# Antibody substitutions against macrophage migration inhibitory factor

The target is macrophage migration inhibitory factor from Xenopus laevis.

Target sequence: PVFTIRTNVCRDSVPDTLLSDLTKQLAKATGKPAEYIAIHIVPDQIMSFGDSTDPCAVCSLCSIGKIGGPQNKSYTKLLCDILTKQLNIPANRVYINYYDLNAANVGWNGSTFA

Starting antibody Fv, with each chain numbered sequentially: VH: EVQLVQSGAEVKKPGSSVKVSCKASGYTSKYYYIHWVRQAPGQGLEWIGEIDVMFVKTKYNQKFKDRATLTVDKSTSTAYMELSSLRSEDTAVYYCAREPIFADVSGMDVWGQGTLVTVSS VL: DIQMTQSPSSVSASVGDRVTITCKASQSVLINLAWYQQKPGKSPKLLIYKAGTLHSGVPSRFSDSGSGTDFTLTISSLQPEDFATYFCQQIYYDPLTFGGGTKVEIK

Predicted complex (target, then binder):
């Protein structure tokens, strides 16, 4: 899985442990090995949400499987709690887009997962 | 069709070891966990541990950590569970079960036929 | 370790009956619960995962509900092939743990 956070929060406000915390929590929540999890945090962005530049984030979670209604609700609660606690971003100023990918459309280690 | 085929039944004496094999066939994906689960006669299911076959990374139920060893031979698509210092309470059917990594399923979706291990003096 | 308490331990029922099995976790596992069916002399078979998702090929008469600590498995109209033992399993915390099982028997 690949989890990306795009945010207007400053780089200096991103905790040193956030990458490992996200990796650990997503490995637990998805049941996938940490070795297959990539986290990308993009701070210092020009962003608005609801015509406000207060702290916000636009995120995506891409995964081969493990994407669906009940699971996505669970991921949203988990990830919003982390963003609130560690980046001080209110949950109502976060969007998370979920993408269920085909194994043939994800490359890794010189091949696809097909 | 995906299948897990386990080695045959074993009769062991207390204090000895057993090594159960689990061969995957009919499936070309190399991205899965193999779990090991046992079931004593008339009892429920007990998780022993898991192995991620790609990274050869193991997790053990702490109850078995000192006695169980999970390994995999990638060239033969065969996983192994070795249990040492056997006791009579280790008498059980031992199952291997697959959990795919790159699929929607969460849980053990393919099970081996089970291997009866009997520990008697 | 997360204890999974299943009840009842057995139930006698007739074909066509509605059967409900409960599973209680000692602490919240969110939606991370699976249900298995096991017939005598056979390996367990995955029925439901992530609290509500039916595994491929499982009849729609099987359903579950719940989240957190309290979960139920329901068979809406029991069929002859449903006489088996059913196990819940939490799949969130290490070690993975199973309920004690519920045997569904013909009356």
């Amino acid at each position: 899985p690949v989890f990306t956070i795009r945010t207007n929060v400053c780089r200096d406000s991103v905790p040193d442990t956030l990458l490992s915390d996200l990796t650990k929590q997503l490995a637990k929540a998805t049941g996938k090995p940490a070795e297959y999890i990539a986290i990308h945090i993009v701070p210092d962005q020009i962003m608005s949400f609801g015509d406000s530049t207060d702290p916000c984030a636009v995120c995506s979670l891409c995964s081969i499987g493990k994407i669906g209604g009940p699971q996505n609700k669970s991921y949203t609660k988990l990830l919003c709690d982390i963003l609130t606690k560690q980046l001080n971003i209110p949950a109502n100023r976060v969007y998370i887009n979920y993408y269920d990918l085909n194994a043939a459309n994800v490359g890794w280690n010189g091949s696809t997962f097909a | 069709e995906v299948q897990l085929v386990q080695s045959g039944a074993e009769v062991k004496k207390p204090g000895s070891s057993v090594k159960v094999s689990c061969k995957a066939s009919g499936y070309t994906s190399k991205y899965y966990y193999i779990h090991w689960v046992r079931q004593a006669p008339g009892q429920g299911l007990e998780w022993i541990g898991e192995i991620d076959v790609m990274f050869v990374k193991t997790k053990y139920n702490q109850k078995f950590k000192d006695r169980a060893t999970l390994t995999v031979d990638k060239s033969t698509s065969t996983a192994y569970m070795e249990l040492s210092s056997l006791r009579s309470e280790d008498t059980a059917v031992y199952y291997c079960a697959r959990e795919p990594i790159f699929a929607d399923v969460s849980g053990m979706d393919v099970w081996g036929q089970g291997t009866l291990v009997t520990v008697s003096s | 370790d997360i204890q999974m308490t299943q009840s009842p331990s057995s139930v006698s029922a007739s074909v066509g009956d509605r059967v409900t099995i409960t599973c209680k976790a000692s602490q919240s596992v969110l939606i991370n619960l699976a249900w298995y069916q096991q017939k005598p002399g056979k390996s367990p078979k995955l029925l439901i995962y992530k609290a509500g998702t039916l595994h491929s090929g499982v009849p729609s008469r099987f359903s579950d509900s719940g989240s957190g600590t309290d979960f139920t498995l329901t068979i809406s109209s029991l069929q002859p092939e449903d006489f088996a033992t059913y196990f819940c399993q939490q799949i969130y915390y290490d070690p993975l743990t199973f309920g004690g099982g519920t045997k569904v028997e013909i009356k």

All structures and binding outcomes here come from computational prediction, not from measurement.

## Step 1: Heavy-chain S106Y

What happens when a small CDR-H3 serine becomes tyrosine? Heavy-chain S106Y is expected to leave affinity about the same, so the starting design remains the incumbent, the best design so far.

Ser106 hydrogen-bonds to target Lys66, whereas tyrosine rests against that lysine and bonds to target Gln71. New contacts form nearby, but heavy-chain residues 103 to 105 lose their hydrogen bonds to Lys66, so gains and losses may cancel.

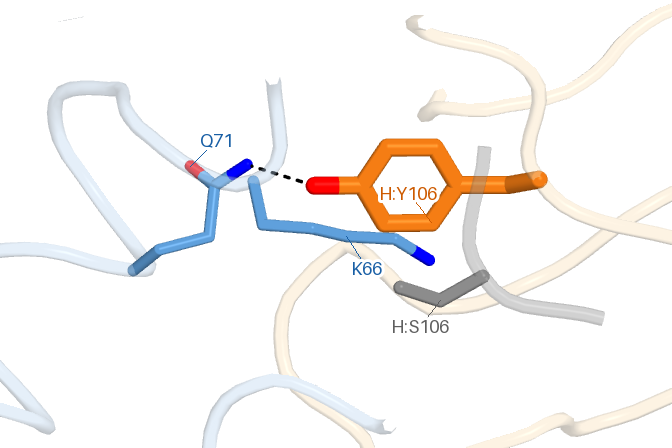
Heavy-chain S106Y is shown with target Lys66 and Gln71, with the old side chain in gray, the new one in orange and target residues in blue. Throughout, dashed lines are the polar contacts of just the one model drawn; the description keeps to bonds found in a majority of the models.

## Step 2: Heavy-chain F102Y

Does a hydroxyl on this CDR-H3 ring matter? Heavy-chain F102Y is expected to reduce affinity and is set aside.

Phe102 lies against target Tyr36, Ile64 and Phe113. Tyrosine keeps these partners and adds target Lys32, while heavy-chain Ser106 loses its hydrogen bond to target Lys66. A polar hydroxyl may be costly to bury among such hydrophobic neighbors.

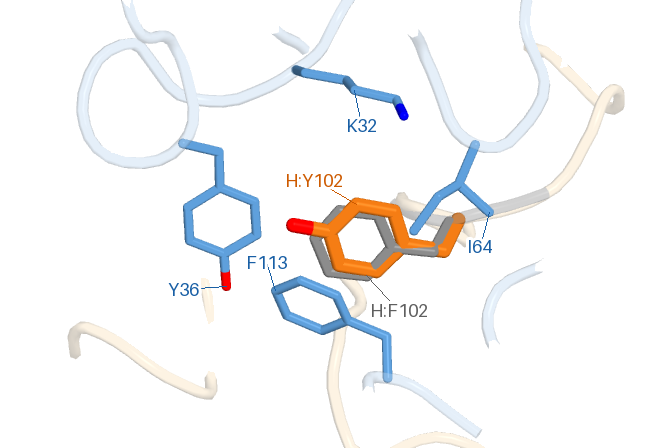
Heavy-chain F102Y is shown with target Lys32, Tyr36, Ile64 and Phe113.

## Step 3: Heavy-chain D104K

What does reversing a charge in CDR-H3 do? Predicted affinity hardly moves with heavy-chain D104K, and the incumbent stands.

Asp104 hydrogen-bonds to the backbone of target Lys66, while lysine only grazes target Gly65, Lys66 and Ile67. Heavy-chain Ser106 also loses its bond to Lys66, but heavy-chain Pro100 gains one through its backbone, which may compensate.

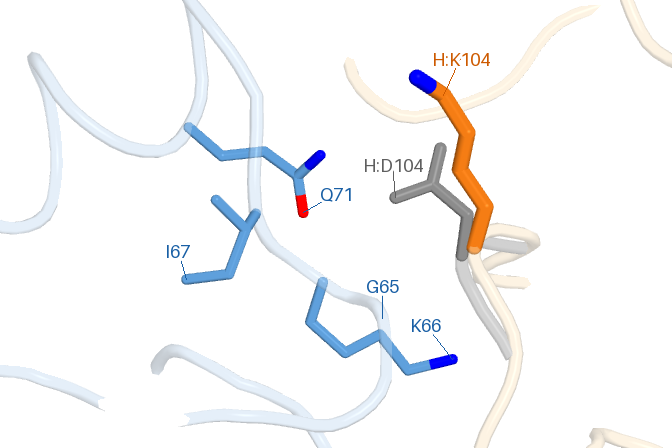
Heavy-chain D104K appears beside target Gly65, Lys66, Ile67 and Gln71.

## Step 4: Heavy-chain F55Y

How does CDR-H2 respond to an added hydroxyl? Heavy-chain F55Y is expected to make little difference to affinity and is not kept.

Either ring sits against target Glu35 and Tyr36. Heavy-chain Tyr31 and Ile101 lose contact with Tyr36, and Tyr31 also leaves target Trp108, apparently at little cost.

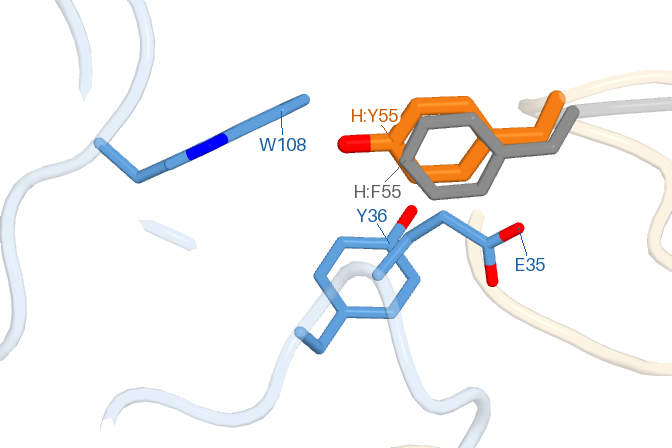
Heavy-chain F55Y is drawn with target Glu35, Tyr36 and Trp108.

## Step 5: Heavy-chain Y33W

What follows from a larger aromatic group in CDR-H1? Heavy-chain Y33W is expected to reduce affinity, so tyrosine stays.

Tyr33 hydrogen-bonds to the backbone of target Gly31 and leans on target Pro33. The tryptophan variant cannot be placed reliably, so loss of that bond is only a possible explanation.

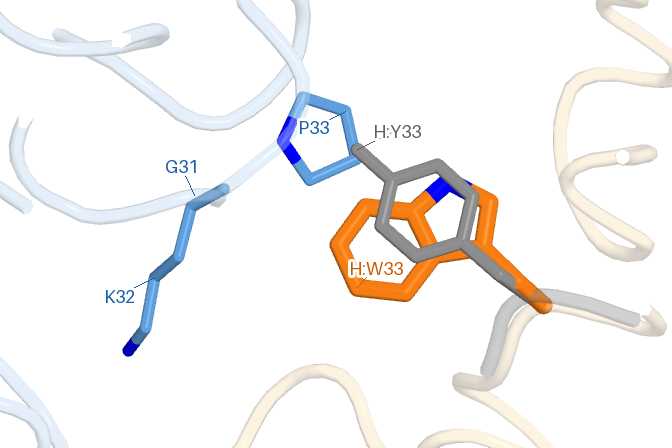
Heavy-chain Y33W is shown near target Gly31, Lys32 and Pro33.

## Step 6: Light-chain Y92F

What if a CDR-L3 tyrosine loses its hydroxyl? With light-chain Y92F, affinity is expected to hold steady, and the incumbent is retained.

Both rings press against Lys28 in a target helix, which suggests that this contact does not need the hydroxyl. Elsewhere, heavy-chain Phe102 picks up target Lys32.

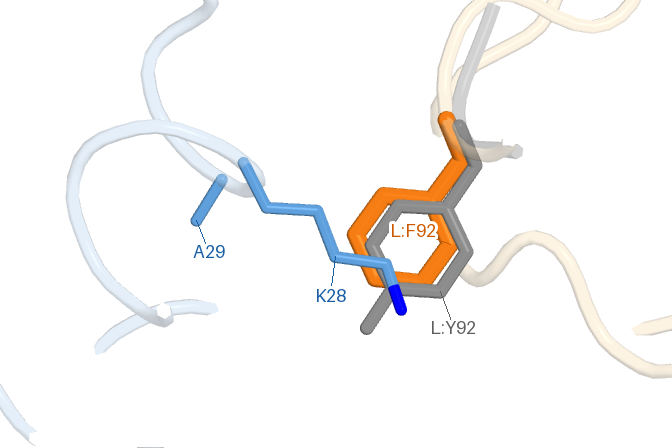
Light-chain Y92F appears with target Lys28 and Ala29.

## Step 7: Heavy-chain F55L

How does a branched aliphatic side chain compare with the ring in CDR-H2? Heavy-chain F55L is expected to enhance affinity, and this variant becomes the incumbent.

Leucine keeps the contacts with target Glu35 and Tyr36 and also reaches target Pro33. Heavy-chain Asp52 no longer sits close to the like charge of Glu35, although heavy-chain Tyr31 loses target Tyr36 and Trp108. Leucine may fit this surface more closely than either phenylalanine or tyrosine, and eased repulsion may contribute.

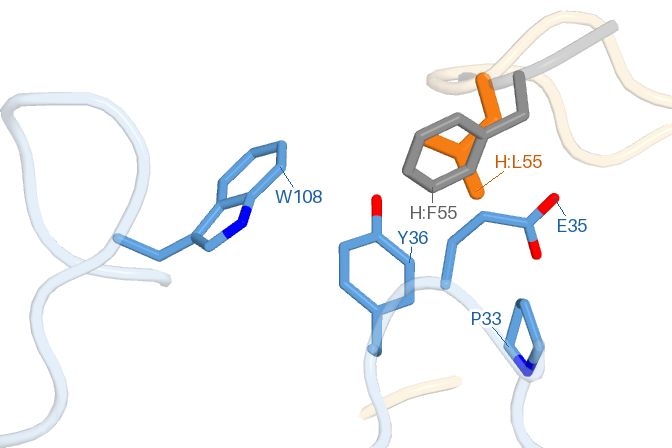
Heavy-chain F55L is shown with target Pro33, Glu35, Tyr36 and Trp108.

## Step 8: Heavy-chain A103S

Does it matter if a small CDR-H3 residue turns polar? No appreciable change in affinity is expected from heavy-chain A103S, so the incumbent stays.

Alanine and serine both hydrogen-bond to target Lys66 through their backbone, which probably explains why the side chain makes so little difference.

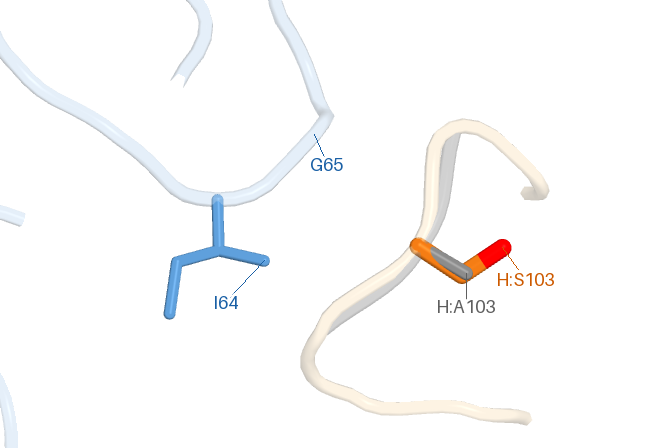
Heavy-chain A103S is drawn beside target Ile64 and Gly65.

## Step 9: Heavy-chain A103S and light-chain A51G

What if the same serine comes with a glycine in CDR-L2? Together, heavy-chain A103S and light-chain A51G are expected to enhance affinity, and both are carried forward.

Heavy-chain Ser103 keeps the backbone bond to target Lys66, and light-chain residue 51 only brushes target Pro70 before and after. These contacts do not explain the gain. Serine alone is neutral and glycine is not tested alone, so the result belongs to the pair.

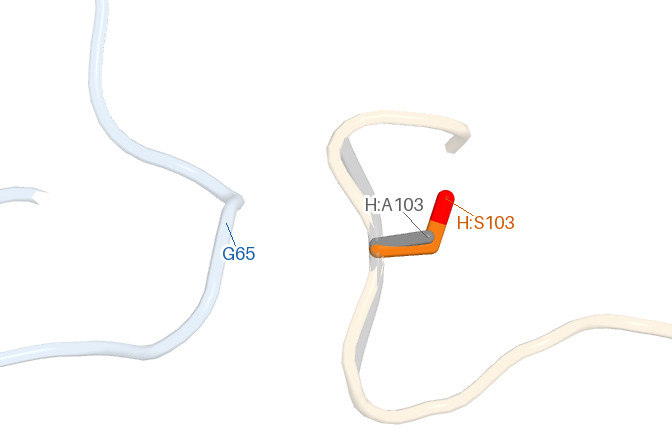
Heavy-chain A103S is shown next to target Gly65.

## Step 10: Heavy-chain F102M

How does a flexible, nonpolar side chain fare in place of the CDR-H3 phenylalanine? Heavy-chain F102M is expected to match the incumbent roughly in affinity and is not adopted.

Methionine still meets target Tyr36, Ile64 and Phe113, though it misses target Lys32, which the incumbent's Phe102 touches. Taken with the tyrosine result, this suggests that the site needs hydrophobic bulk more than an aromatic ring.

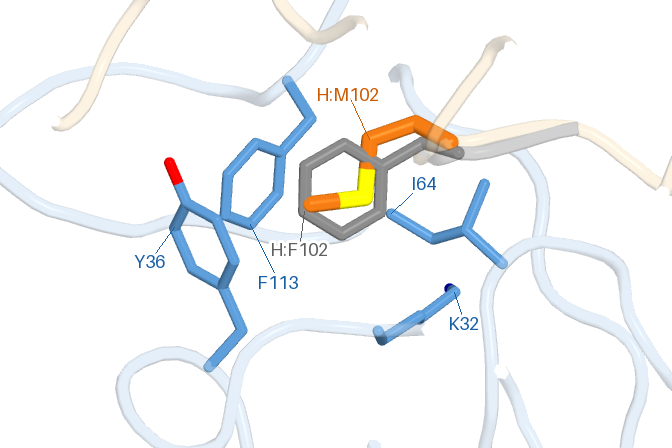
Heavy-chain F102M appears among target Lys32, Tyr36, Ile64 and Phe113.

## Step 11: Light-chain I31T

What does a smaller, more polar residue do in CDR-L1? A reduction in affinity is expected from light-chain I31T, so isoleucine remains.

Ile31 sits against Pro70, Gln71 and Ser74 on a target helix, whereas threonine only skims Pro70 and Ser74. Light-chain Lys50 gains a hydrogen bond to Gln71 and heavy-chain Tyr31 regains target Tyr36 and Trp108, but these seem not to repay the lost packing.

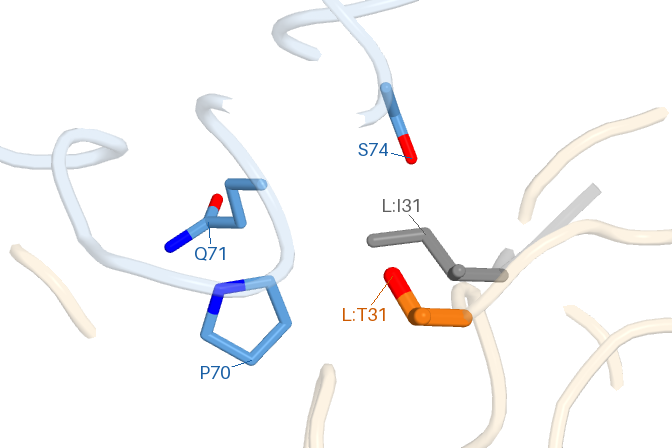
Light-chain I31T is shown with target Pro70, Gln71 and Ser74.

## Step 12: Heavy-chain S103H

What happens when an imidazole ring replaces the new CDR-H3 serine? Heavy-chain S103H leaves predicted affinity much as it is, and serine stays.

The backbone bond to target Lys66 persists. Neighboring heavy-chain Asp104 loses its own bond to Lys66 but also escapes the like charge of target Asp100, changes that may offset each other.

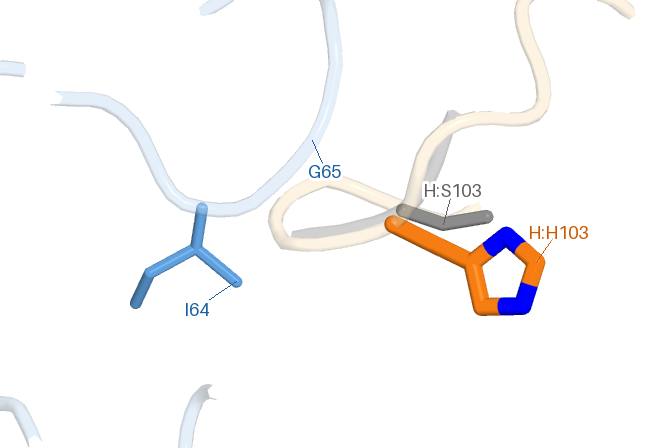
Heavy-chain S103H is drawn with target Ile64 and Gly65.

## Step 13: Heavy-chain Y33W

How does tryptophan in CDR-H1 behave in the present incumbent? Heavy-chain Y33W is again expected to reduce affinity and is dropped.

This time the indole can be placed, lying against target Gly31, Lys32 and Pro33, but it lacks tyrosine's hydrogen bond to the Gly31 backbone. Heavy-chain Leu55 also trades Pro33 for target Trp108. The added packing appears to be a poor replacement for a well-aimed hydrogen bond.

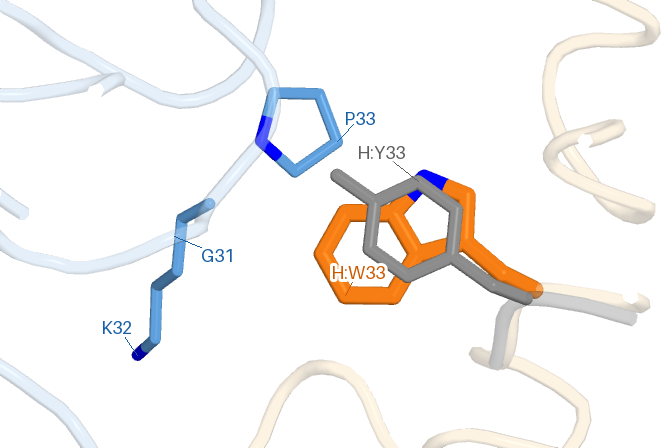
Heavy-chain Y33W appears beside target Gly31, Lys32 and Pro33.

## Step 14: Light-chain Y92L and Y93S

What comes of exchanging both CDR-L3 tyrosines? Light-chain Y92L and Y93S are jointly expected to reduce affinity, and neither is kept.

Both tyrosines rest on target Lys28. Leu92 maintains that contact, but Ser93 finds no lasting partner, and light-chain Ile31 slips off target Ser74. Thinner packing is a plausible cause, though the effects of the two substitutions cannot be separated.

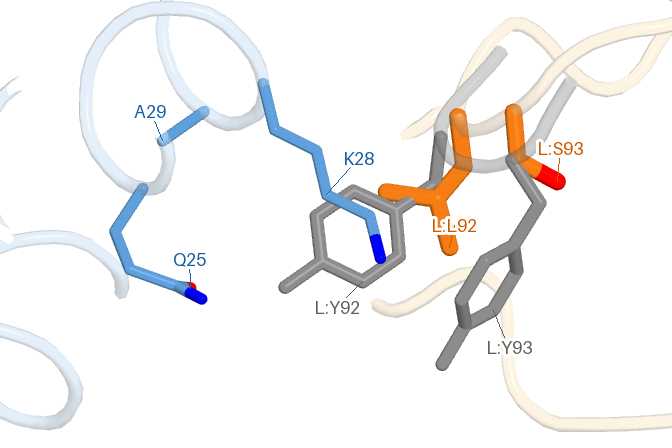
Light-chain Y92L and Y93S are shown with target Gln25, Lys28 and Ala29.

## Step 15: Heavy-chain S103Q

Does a longer polar side chain change matters at this CDR-H3 position? Affinity is expected to stay level with heavy-chain S103Q, leaving the incumbent in place.

Glutamine makes the same backbone bond to target Lys66 as alanine, serine and histidine, consistent with a position that works through its main chain. Nearby, heavy-chain Pro100 gains a backbone bond to Lys66 as heavy-chain Ser106 loses its bond.

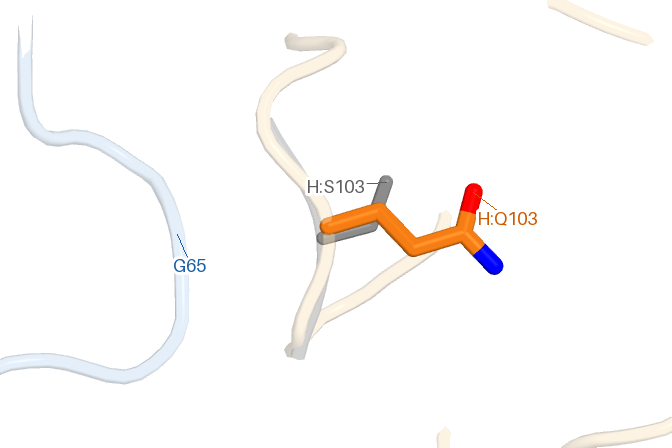
Heavy-chain S103Q is drawn next to target Gly65.

## Step 16: Heavy-chain P100E and light-chain N32V

What happens when peripheral residues in CDR-H3 and CDR-L1 change together? Heavy-chain P100E with light-chain N32V is expected to reduce affinity sharply, and the pair is discarded.

In the incumbent, heavy-chain Pro100 only grazes target Lys66, as light-chain Asn32 does target Ala29. The variant yields no trustworthy arrangement from which to read new contacts. Either original residue might support a loop's shape, proline by restricting the backbone, but neither can be singled out.

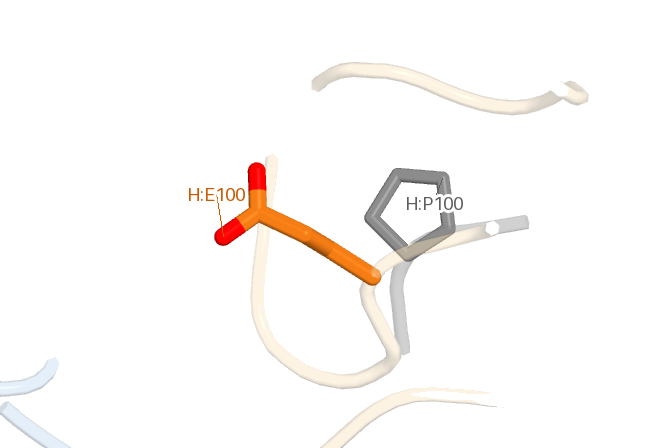
Heavy-chain P100E is shown with no target residue near enough to draw.

## Step 17: Heavy-chain I101W

How does CDR-H3 respond to extra bulk? Heavy-chain I101W is expected to reduce affinity, so the incumbent holds.

Ile101 contacts target Pro33, and tryptophan adds target Lys32. However, heavy-chain Leu55 loses Pro33 and heavy-chain Phe102 loses target Tyr36, suggesting that the large ring disturbs its neighbors' fit.

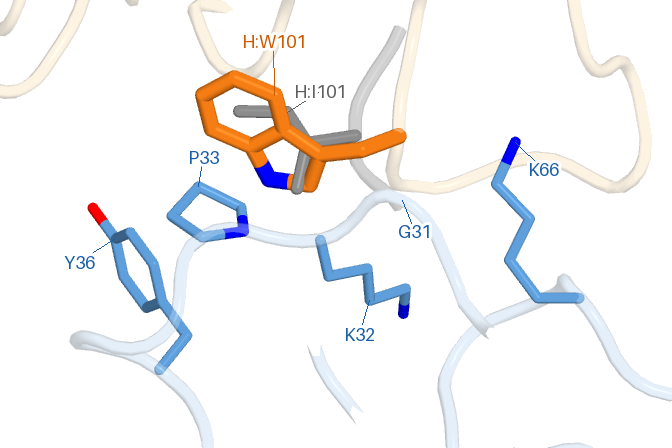
Heavy-chain I101W appears with target Gly31, Lys32, Pro33, Tyr36 and Lys66.

## Step 18: Heavy-chain Y33R and K57R

What do arginines in CDR-H1 and CDR-H2 do? Heavy-chain Y33R and K57R together are expected to have little effect on affinity and are not carried forward.

Arg33 reproduces tyrosine's hydrogen bond to the target Gly31 backbone and its contact with target Pro33. Arg57, like lysine, lies against target Glu35 and forms a salt bridge with it. Preserving these interactions probably accounts for the even result.

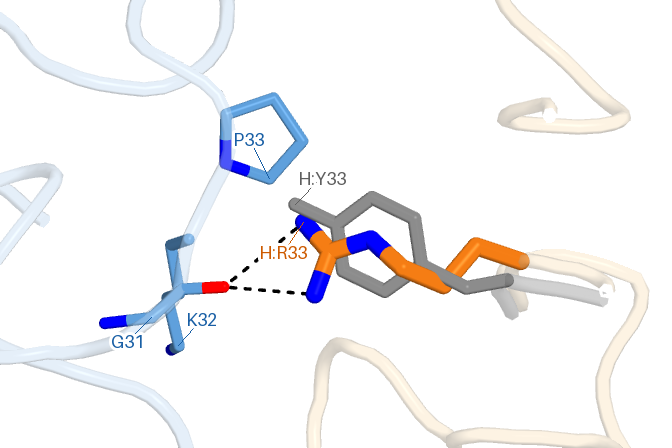
Heavy-chain Y33R is shown with target Gly31, Lys32 and Pro33.

## Step 19: Heavy-chain M54F

What if a CDR-H2 methionine becomes aromatic? Heavy-chain M54F is expected to enhance affinity, giving a new incumbent.

Met54 makes only glancing contact with target Tyr36, whereas phenylalanine settles against Trp108 in a target loop. The rigid ring probably offers that indole a broader nonpolar surface, and the other contacts are undisturbed.

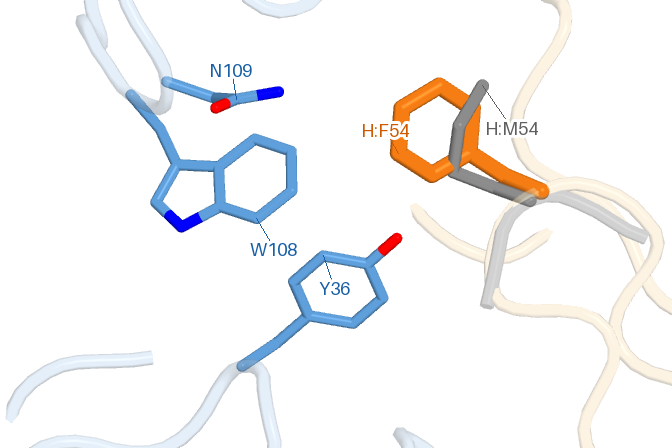
Heavy-chain M54F is drawn with target Tyr36, Trp108 and Asn109.

## Heavy-chain M54F, F55L and A103S with light-chain A51G

The best design of the series carries these four substitutions, which together are expected to enhance affinity greatly over the start. Its interface is predicted with moderate confidence.

Final sequence: VH: EVQLVQSGAEVKKPGSSVKVSCKASGYTSKYYYIHWVRQAPGQGLEWIGEIDVFLVKTKYNQKFKDRATLTVDKSTSTAYMELSSLRSEDTAVYYCAREPIFSDVSGMDVWGQGTLVTVSS VL: DIQMTQSPSSVSASVGDRVTITCKASQSVLINLAWYQQKPGKSPKLLIYKGGTLHSGVPSRFSDSGSGTDFTLTISSLQPEDFATYFCQQIYYDPLTFGGGTKVEIK

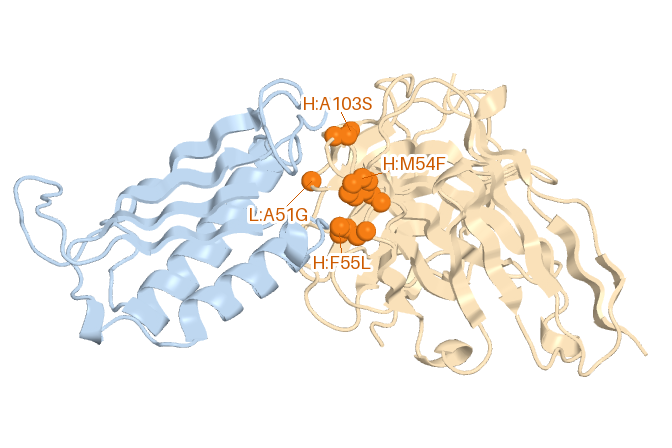
The whole final complex shows the target in pale blue and the antibody in pale orange, with side chains that differ from the start as orange spheres.

## What this target wants from a binder

The predictions favor well-fitted nonpolar side chains around target Pro33, Tyr36, Ile64, Trp108 and Phe113. On the heavy chain, that means phenylalanine at 54, leucine at 55, isoleucine at 101, and phenylalanine or methionine at 102. On the light chain, they favor isoleucine at 31 against the target helix bearing Pro70, and aromatic residues at 92 and 93 against target Lys28.

Among polar contacts, they favor a donor at heavy-chain 33 that reaches the target Gly31 backbone, a positive charge at heavy-chain 57 for target Glu35, and a CDR-H3 backbone that hydrogen-bonds to target Lys66. Heavy-chain 103 accepts varied side chains, with a predicted gain only when serine is paired with light-chain Gly51.

The predictions argue against tryptophan at heavy-chain 33 or 101, tyrosine at heavy-chain 102, threonine at light-chain 31, and shrinking light-chain Tyr92 and Tyr93 together. The largest expected loss comes from combining heavy-chain P100E with light-chain N32V, so residues that hardly meet the target are not necessarily free to change.